Side-chain swaps in a minibinder against an Actinomycetes integrase core domain protein

The surface this binder covers on its target, an integrase core domain protein from Actinomycetes, is made of neighbouring strands, the loops around them and flanking helices. The binder is a helical protein of 84 residues. All structures and binding outcomes described here are computed, and none comes from an experiment.

Target sequence: MNDFATTHRRWGYKRAWARAKSEGIIVGRDTFRRLWRAEGLRVRPRKAHKPRTAPRLQRLVKASAPGQVWAIDFQFDSDWKGRVFKVCNLIDEFTRQHLAFRVERRMGAADVIEMLDLAALTHGAPQVLRADNGPEFIAAAMGRWASEHDTLQAFIPPGQPWHNGFVESLHNRMRDELLEDNMFEDLNHARALIGAWSHRYNEEHPHSALGWLSPNQYVHQWAQHHQ

Starting binder sequence: SRERLEYYKRRYEELKERYRGFFEDPDDLEDFEALAKYMDYMKEQALRNPPDDIDVLEKQIRRLVEIFEKVLEKLREEIRERER

In silico complex, binder last:
């Protein structure tokens, strides 16, 4: 048990239990979960690599209010048959809210735009959309969307990953708290679990940067103090 | 329109030139040059991969100029508050 757990420290208990069963370790899943968690072997969220020292101004358009700056990026995982899927995540950089997500096997600019349209209806369009130079984000349709909403596309220069650190933080948290702990049957299963995680994240997850409030608590507090 | 696009392209360079003269402290000048380099990158990305619609490109460059000026004014205010 301990040697197995040490070898697979980054795994959530479901993946670890499936592998242990295949290696001939016979124990019930609930018993395994208790032992796995009691050993403290759930991967601690990997500390985001230390922020590279960047001049204050290289953090262009630092958000100073909710809804000003959105960040968007992709994260990949696979279902239980090893079939890859993409998760597109949208975050508010000021409040840390997970504003929207989309899960597809293949995702083009049109899919991203549909997600952005729905988010803009709910939250209002941002002043800045931060993204890498991926083909989905440099597409002409994305430029049109940004122009129609008076949004600046803030593209991340190659080799300067600190510009997208908030999305990276969200991705690491989702991986550690959900993706590593689950075996996804299909895309609808992934959508349901990510949706449930997203709701808990926004309602309950405390952030030190927000004075240990959850994103939704912070939005509510901010609104009360700023009219 | 192409006329409005060229106006905002000129406005961008004028803004950069004007603010370069405000920063005498080497650390402040370093911050300005880093910001200007990042803004230049975004301008060049927009121009290199232009949308088919010139009005879309004009709006992107206009928005870039507006944000650049806003950030520069904030930096200027922070410097003034630092000088006690």
């Amino acid at each position: 048990m301990n040697d197995f757990a040490t070898t697979h420290r980054r795994w959530g208990y479901k993946r670890a239990w499936a592998r242990a069963k295949s290696e001939g370790i016979i124990v019930g899943r609930d018993t395994f979960r208790r032992l796995w968690r009691a050993e403290g072997l759930r991967v601690r969220p990997r500390k985001a690599h230390k922020p590279r020292t960047a001049p204050r101004l290289q953090r262009l358009v630092k958000a100073s209010a909710p809804g000003q700056v959105w960040a968007i990026d992709f994260q990949f995982d696979s279902d239980w048959k090893g079939r890859v899927f993409k998760v597109c995540n949208l975050i508010d950089e000021f409040t840390r809210q997970h504003l929207a997500f989309r899960v597809e096997r293949r995702m083009g600019a049109a899919d991203v735009i549909e997600m952005l349209d729905l988010a803009a209806l709910t939250h209002g369009a941002p002043q800045v959309l931060r993204a890498d130079n991926g083909p989905e984000f440099i597409a002409a349709a994305m430029g049109r969307w940004a122009s129609e909403h008076d949004t600046l596309q803030a593209f991340i220069p190659p080799g300067q990953p600190w510009h997208n650190g908030f999305v990276e933080s969200l991705h690491n948290r989702m991986r550690d708290e959900l993706l590593e702990d689950n075996m996804f049957e299909d895309l609808n299963h992934a959508r349901a679990l990510i949706g449930a995680w997203s709701h808990r994240y926004n309602e309950e997850h405390p952030h030190s940067a927000l004075g240990w409030l959850s994103p939704n608590q912070y939005v509510h507090q901010w609104a009360q103090h700023h009219q | 329109s192409r006329e409005r696009l060229e106006y905002y392209k000129r406005r961008y360079e004028e803004l950069k030139e004007r603010y370069r003269g405000f920063f005498e402290d080497p650390d402040d000048l370093e911050d300005f040059e880093a910001l200007a380099k990042y803004m230049d990158y975004m301008k060049e990305q927009a121009l290199r991969n232009p949308p088919d619609d010139i009005d879309v490109l004009e709006k992107q460059i206009r928005r870039l100029v507006e944000i650049f000026e806003k950030v520069l004014e904030k930096l200027r205010e922070e410097i003034r508050e630092r000088e006690r």

Each mutant carries one swap and is compared with the parent, meaning the best design up to that point.

Mutant 1. The predicted verdict on Q60I is unfavorable. The swap replaces an amide on binder helix 3 with a branched side chain that cannot form hydrogen bonds. Neither design can be placed reliably on the target, so there are no contacts to explain the loss. Gln60 stays.

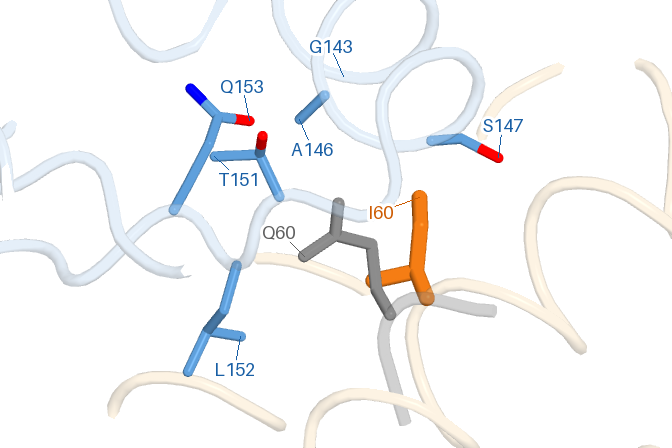
The Q60I swap near target Ser147, Thr151 and Gln153, with the old side chain in gray, the new one in orange and target residues in blue. Throughout, dashed lines are the polar contacts of just the one model drawn; the text follows the consensus of the predictions, so the two can differ.

Mutant 2. With L75F, predicted affinity is about the same. An aromatic ring replaces an aliphatic side chain late in helix 3, keeping the position hydrophobic. How the binder sits on the target remains uncertain, and the swap is not kept.

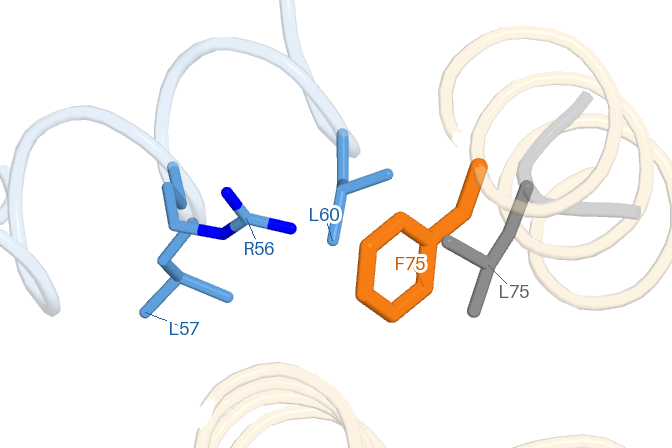
The L75F swap with target Arg56, Leu57 and Leu60.

Mutant 3. The binder takes L35I, and its computed affinity falls. Isoleucine branches closer to the backbone than leucine and generally suits helices less well. That may matter here in helix 2, but without a dependable complex it is only a guess. The parent stands.

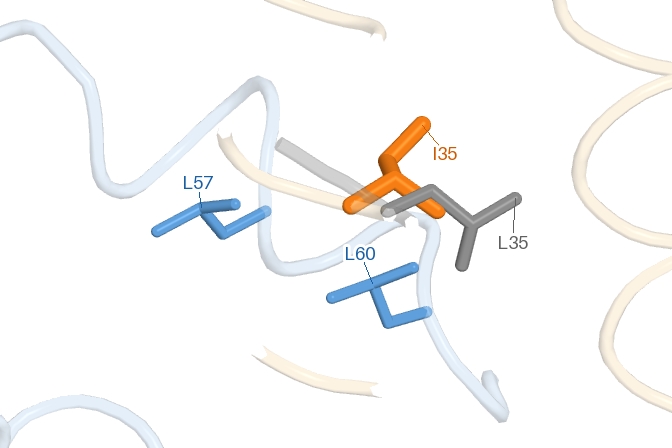
The L35I swap with target Leu57 and Leu60.

Mutant 4. The L35K mutant is predicted to underperform the parent. The same position now carries a positive charge, and again no binding arrangement can be trusted. Leucine is preferred to both its isomer and a charged chain, which suggests that shape and hydrophobicity both count. Leu35 stays.

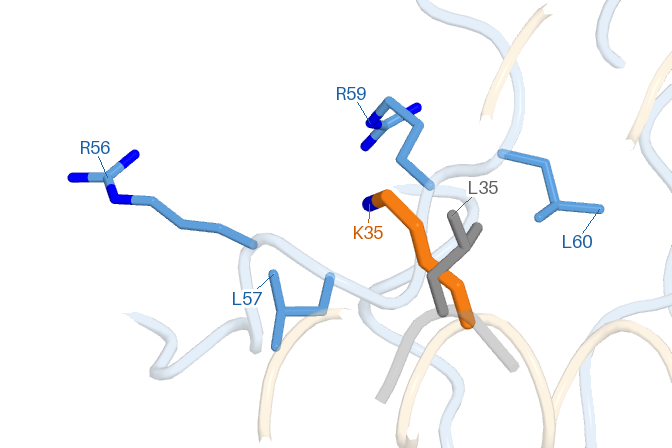
The L35K swap with target Arg56, Leu57, Arg59 and Leu60.

Mutant 5. Y38N comes out as detrimental to modelled binding. A large aromatic side chain on helix 2 gives way to a short amide. Lost packing surface is a possible cause, though placement is too uncertain to tell. The starting design remains the parent.

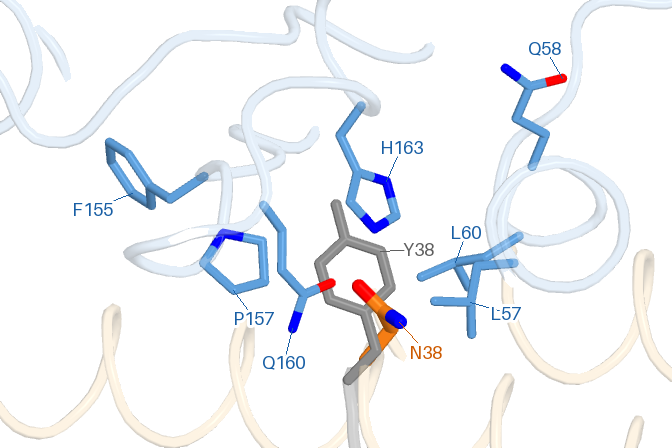
The Y38N swap with target Leu57, Leu60, Pro157 and His163.

Mutant 6. With M39F, predicted affinity climbs sharply. The binder now takes up a well-defined position on the target, yet Phe39, on helix 2, only grazes target Leu152. So slight a contact does not explain the gain. The rigid ring may instead brace the binder's helices or position its neighbours. This mutant becomes the parent.

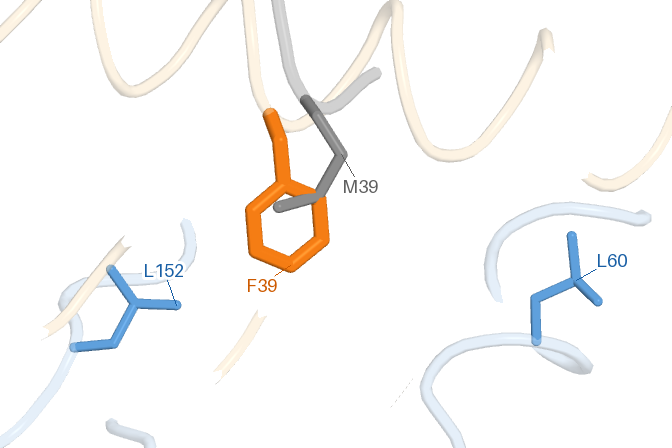
The M39F swap with target Leu60 and Leu152.

Mutant 7. The binder takes R63L, and its computed affinity rises. On helix 3, Arg63 lies against target Asp150 and Leu152 and hydrogen-bonds to the Asp150 backbone. Leucine gives up that bond, keeps both packing partners and adds target Thr151. Elsewhere, binder Tyr41, Asn49 and Val56 pick up target Ile156, Ile138 and Gly143 respectively, while binder Met42 and Leu64 leave target Leu152. A compact nonpolar side chain probably seats better at the edge of this strand. R63L is carried forward with M39F.

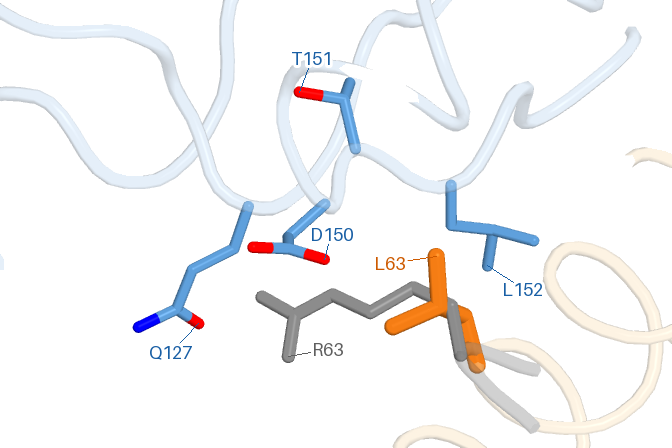
The R63L swap with target Gln127, Asp150, Thr151 and Leu152.

Mutant 8. The I67Y mutant roughly matches the parent in predicted binding. Ile67, on helix 3, rests on target Leu152. Tyrosine keeps that contact, reaches target Val128 and hydrogen-bonds to the backbone of target Val61. Binder Leu64 returns to target Leu152, but binder Gln60 loses its hydrogen bond to target Ser147. The gains and the loss may cancel, and Ile67 stays.

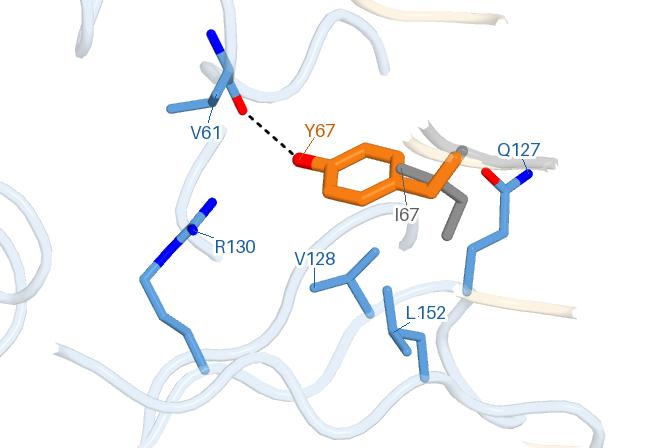
The I67Y swap with target Val61, Val128 and Leu152.

Mutant 9. K59S is judged inconsequential for modelled binding. Lys59, on helix 3, forms a salt bridge with target Asp150 and a hydrogen bond to the backbone of target Ser147. Serine bonds to Ser147 but no longer reaches Asp150, and binder Val56 and Gln60 lose their own bonds to Ser147. Binder Arg62 takes over the salt bridge, which may cushion the change. The parent stands.

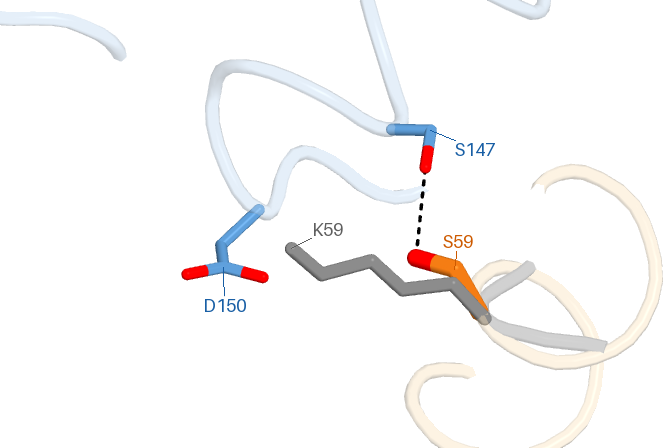
The K59S swap with target Ser147 and Asp150.

Mutant 10. With Y38D, predicted affinity drops. Binder Tyr38 nestles among target Leu57, Val61, Pro157 and His163 and hydrogen-bonds to target Arg130. Aspartate trades these for contact with target Leu60 and a hydrogen bond to His163, while binder Leu35 and Leu75 lose target Leu57 and Leu60 respectively. A short charged group seems unable to fill this largely nonpolar site, and the swap is set aside.

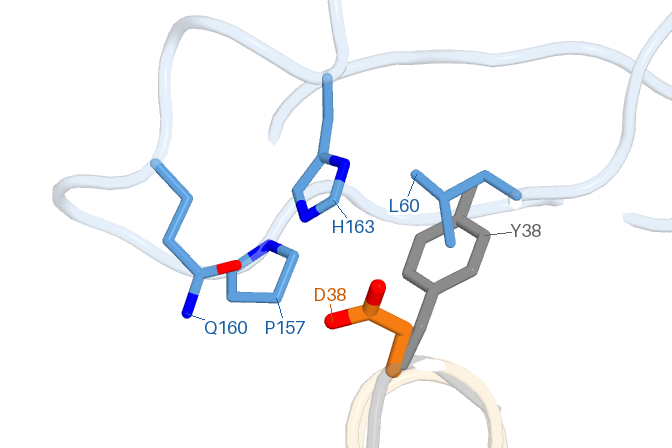
The Y38D swap, with the old binder laid onto the new pose, near target Leu60, Pro157, Gln160 and His163.

Mutant 11. The binder takes L63E, and its computed affinity falls steeply. Leu63 covers target Asp150, Thr151 and Leu152, whereas the mutant has no reliable placement. Glutamate would put a negative charge beside an aspartate and a hydrophobic side chain. That mismatch could explain why it fares badly where the longer, positive arginine still allows a defined complex. Leu63 stays.

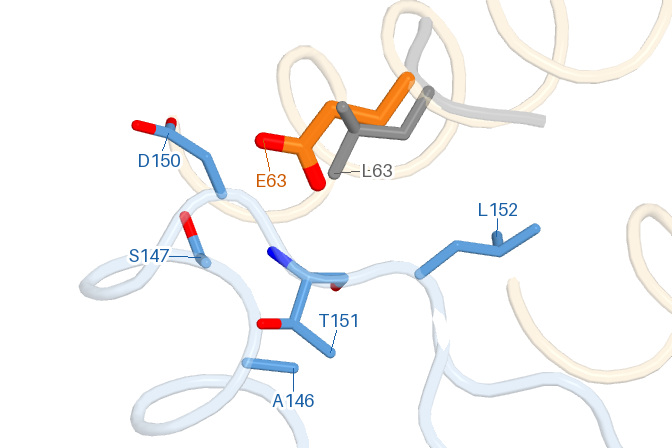
The L63E swap with target Asp150, Thr151 and Leu152.

Mutant 12. The N49S mutant is predicted to bind on a par with the parent. Asn49, at the end of helix 2, leans on target Ile138, which the shorter serine scarcely reaches. Binder Leu64 gains target Leu152, and binder Asp27 loses a backbone hydrogen bond to target Arg56. The Ile138 contact appears to contribute little, and the parent is unchanged.

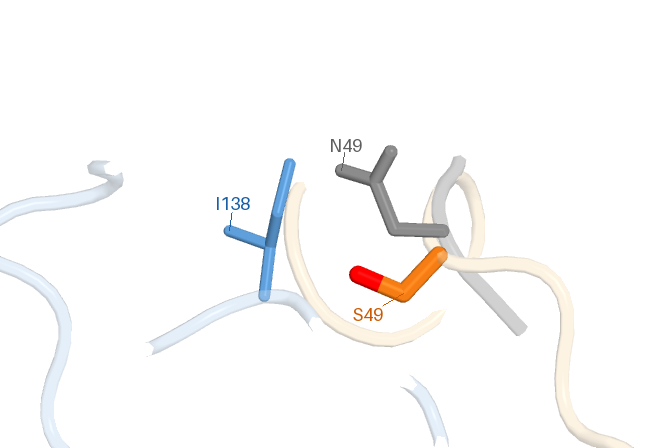
The N49S swap with target Ile138.

Mutant 13. Y38N, now made alongside Phe39 and Leu63, again receives an unfavorable prediction. Asparagine keeps target Pro157, touches Leu60 and hydrogen-bonds to Gln160, but gives up the tyrosine's other partners, including Arg130. Binder Val56 and Leu75 also lose packing, and the salt bridge from binder Glu78 to target Arg59 breaks. Since neutral asparagine and charged aspartate both do worse, the missing ring and hydroxyl are the likely cause. Tyr38 stays.

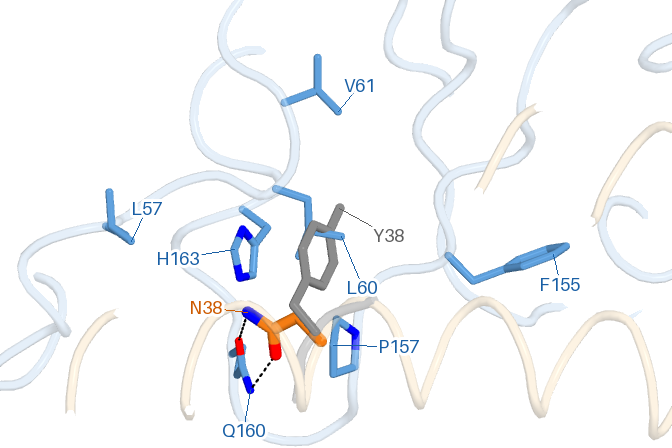
The Y38N swap with target Leu60, Val61, Pro157, Gln160 and His163.

Mutant 14. With F39V, predicted affinity plunges. Binder Phe39 only brushes target Val61 in this parent, and valine only brushes target Leu60, so direct contact does not account for the drop. Other contacts shift, however: binder Tyr38, Asp27 and Val56 lose hydrogen bonds to target Arg130, Arg56 and Ser147 respectively. The ring may support the wider interface in a way that neither small valine nor flexible methionine can. Phe39 stays.

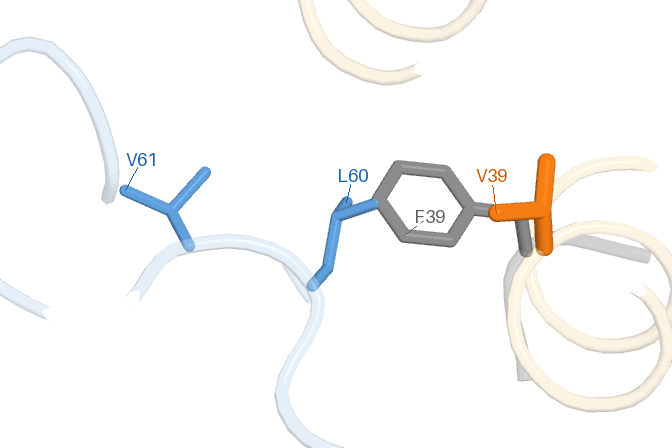
The F39V swap with target Leu60 and Val61.

Mutant 15. The binder takes P50L, and its computed affinity rises. Pro50, in the loop between helices 2 and 3, has no consistent contact with the target. Leucine reaches target Ala140 and Gly143, small residues that plausibly leave room on their helix for a nonpolar side chain. Binder Leu64 also gains target Leu152. At target Arg56, a salt bridge from binder Asp28 replaces the Asp27 backbone bond, although binder Arg82 brings a like charge close. This mutant becomes the parent.

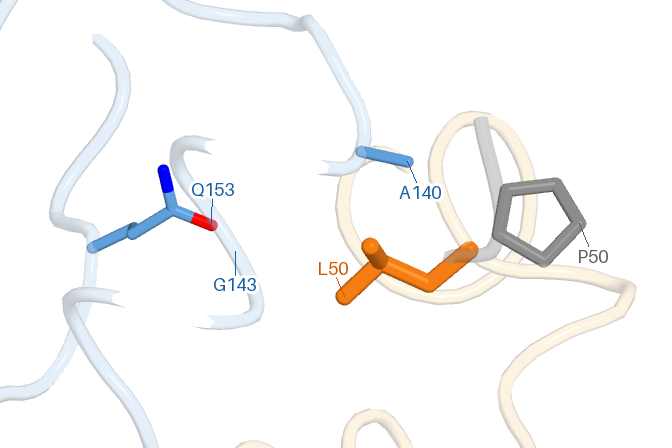
The P50L swap with target Ala140, Gly143 and Gln153.

Mutant 16. The D31N mutant runs about level with the parent in predicted binding. Asp31, on helix 2, lies against target Arg56 and forms a salt bridge with it. Asparagine keeps the packing without the charge, and binder Leu64 slips off target Leu152. The bridge seems dispensable, perhaps because binder Asp28 pairs with the same arginine. The swap is not kept.

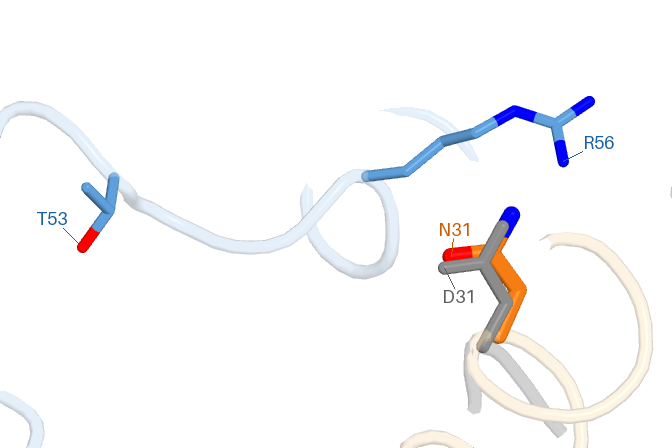
The D31N swap with target Thr53 and Arg56.

Mutant 17. The predicted verdict on K59R is neutral. Arginine still touches target Ser147 but loses lysine's hydrogen bond there and its salt bridge to target Asp150. As with serine, binder Arg62 pairs with Asp150 instead, which may explain the tolerance at this position. Lys59 stays.

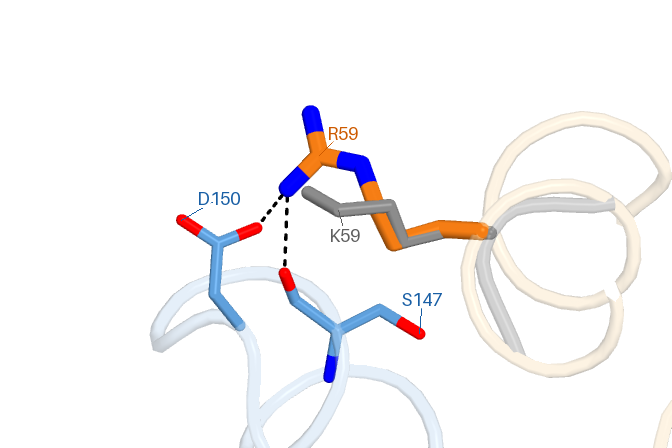
The K59R swap with target Ser147 and Asp150.

The best design of the series carries M39F, P50L and R63L. It is predicted to bind far better than the start, with a confidently modelled interface.

Final binder sequence: SRERLEYYKRRYEELKERYRGFFEDPDDLEDFEALAKYFDYMKEQALRNLPDDIDVLEKQIRLLVEIFEKVLEKLREEIRERER

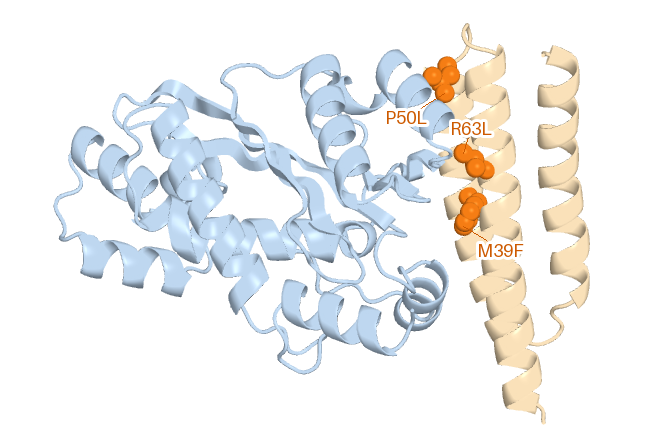
The whole final complex, with the target in pale blue, the binder in pale orange and the side chains changed by M39F, P50L and R63L as orange spheres.

Against this target, the predictions favor two helices presenting aromatic and aliphatic side chains, with charged residues at the edges. On binder helix 2, they favor tyrosine at 38, set against target Val61, Pro157 and His163 and bonded to Arg130, and phenylalanine at 39, whose large benefit appears indirect. Leucine is preferred at 35, over target Leu57 and Leu60. Binder Tyr41 covers the target from Phe155 to Pro158, though no swap tests it. In the binder's loop, leucine at 50 suits target Ala140 and Gly143. On helix 3, the predictions favor leucine at 63, beside target Leu152, and glutamine at 60, which hydrogen-bonds to target Ser147 and the backbone of Thr151 and Gln153.

Binder positions 31, 49, 59, 67 and 75 tolerate the swaps tried, and a single hydrogen bond or salt bridge is a poor guide to predicted affinity. The choices to avoid are short polar side chains at 38, valine or methionine at 39, isoleucine or lysine at 35, isoleucine at 60, and a charge at 63, especially a negative one.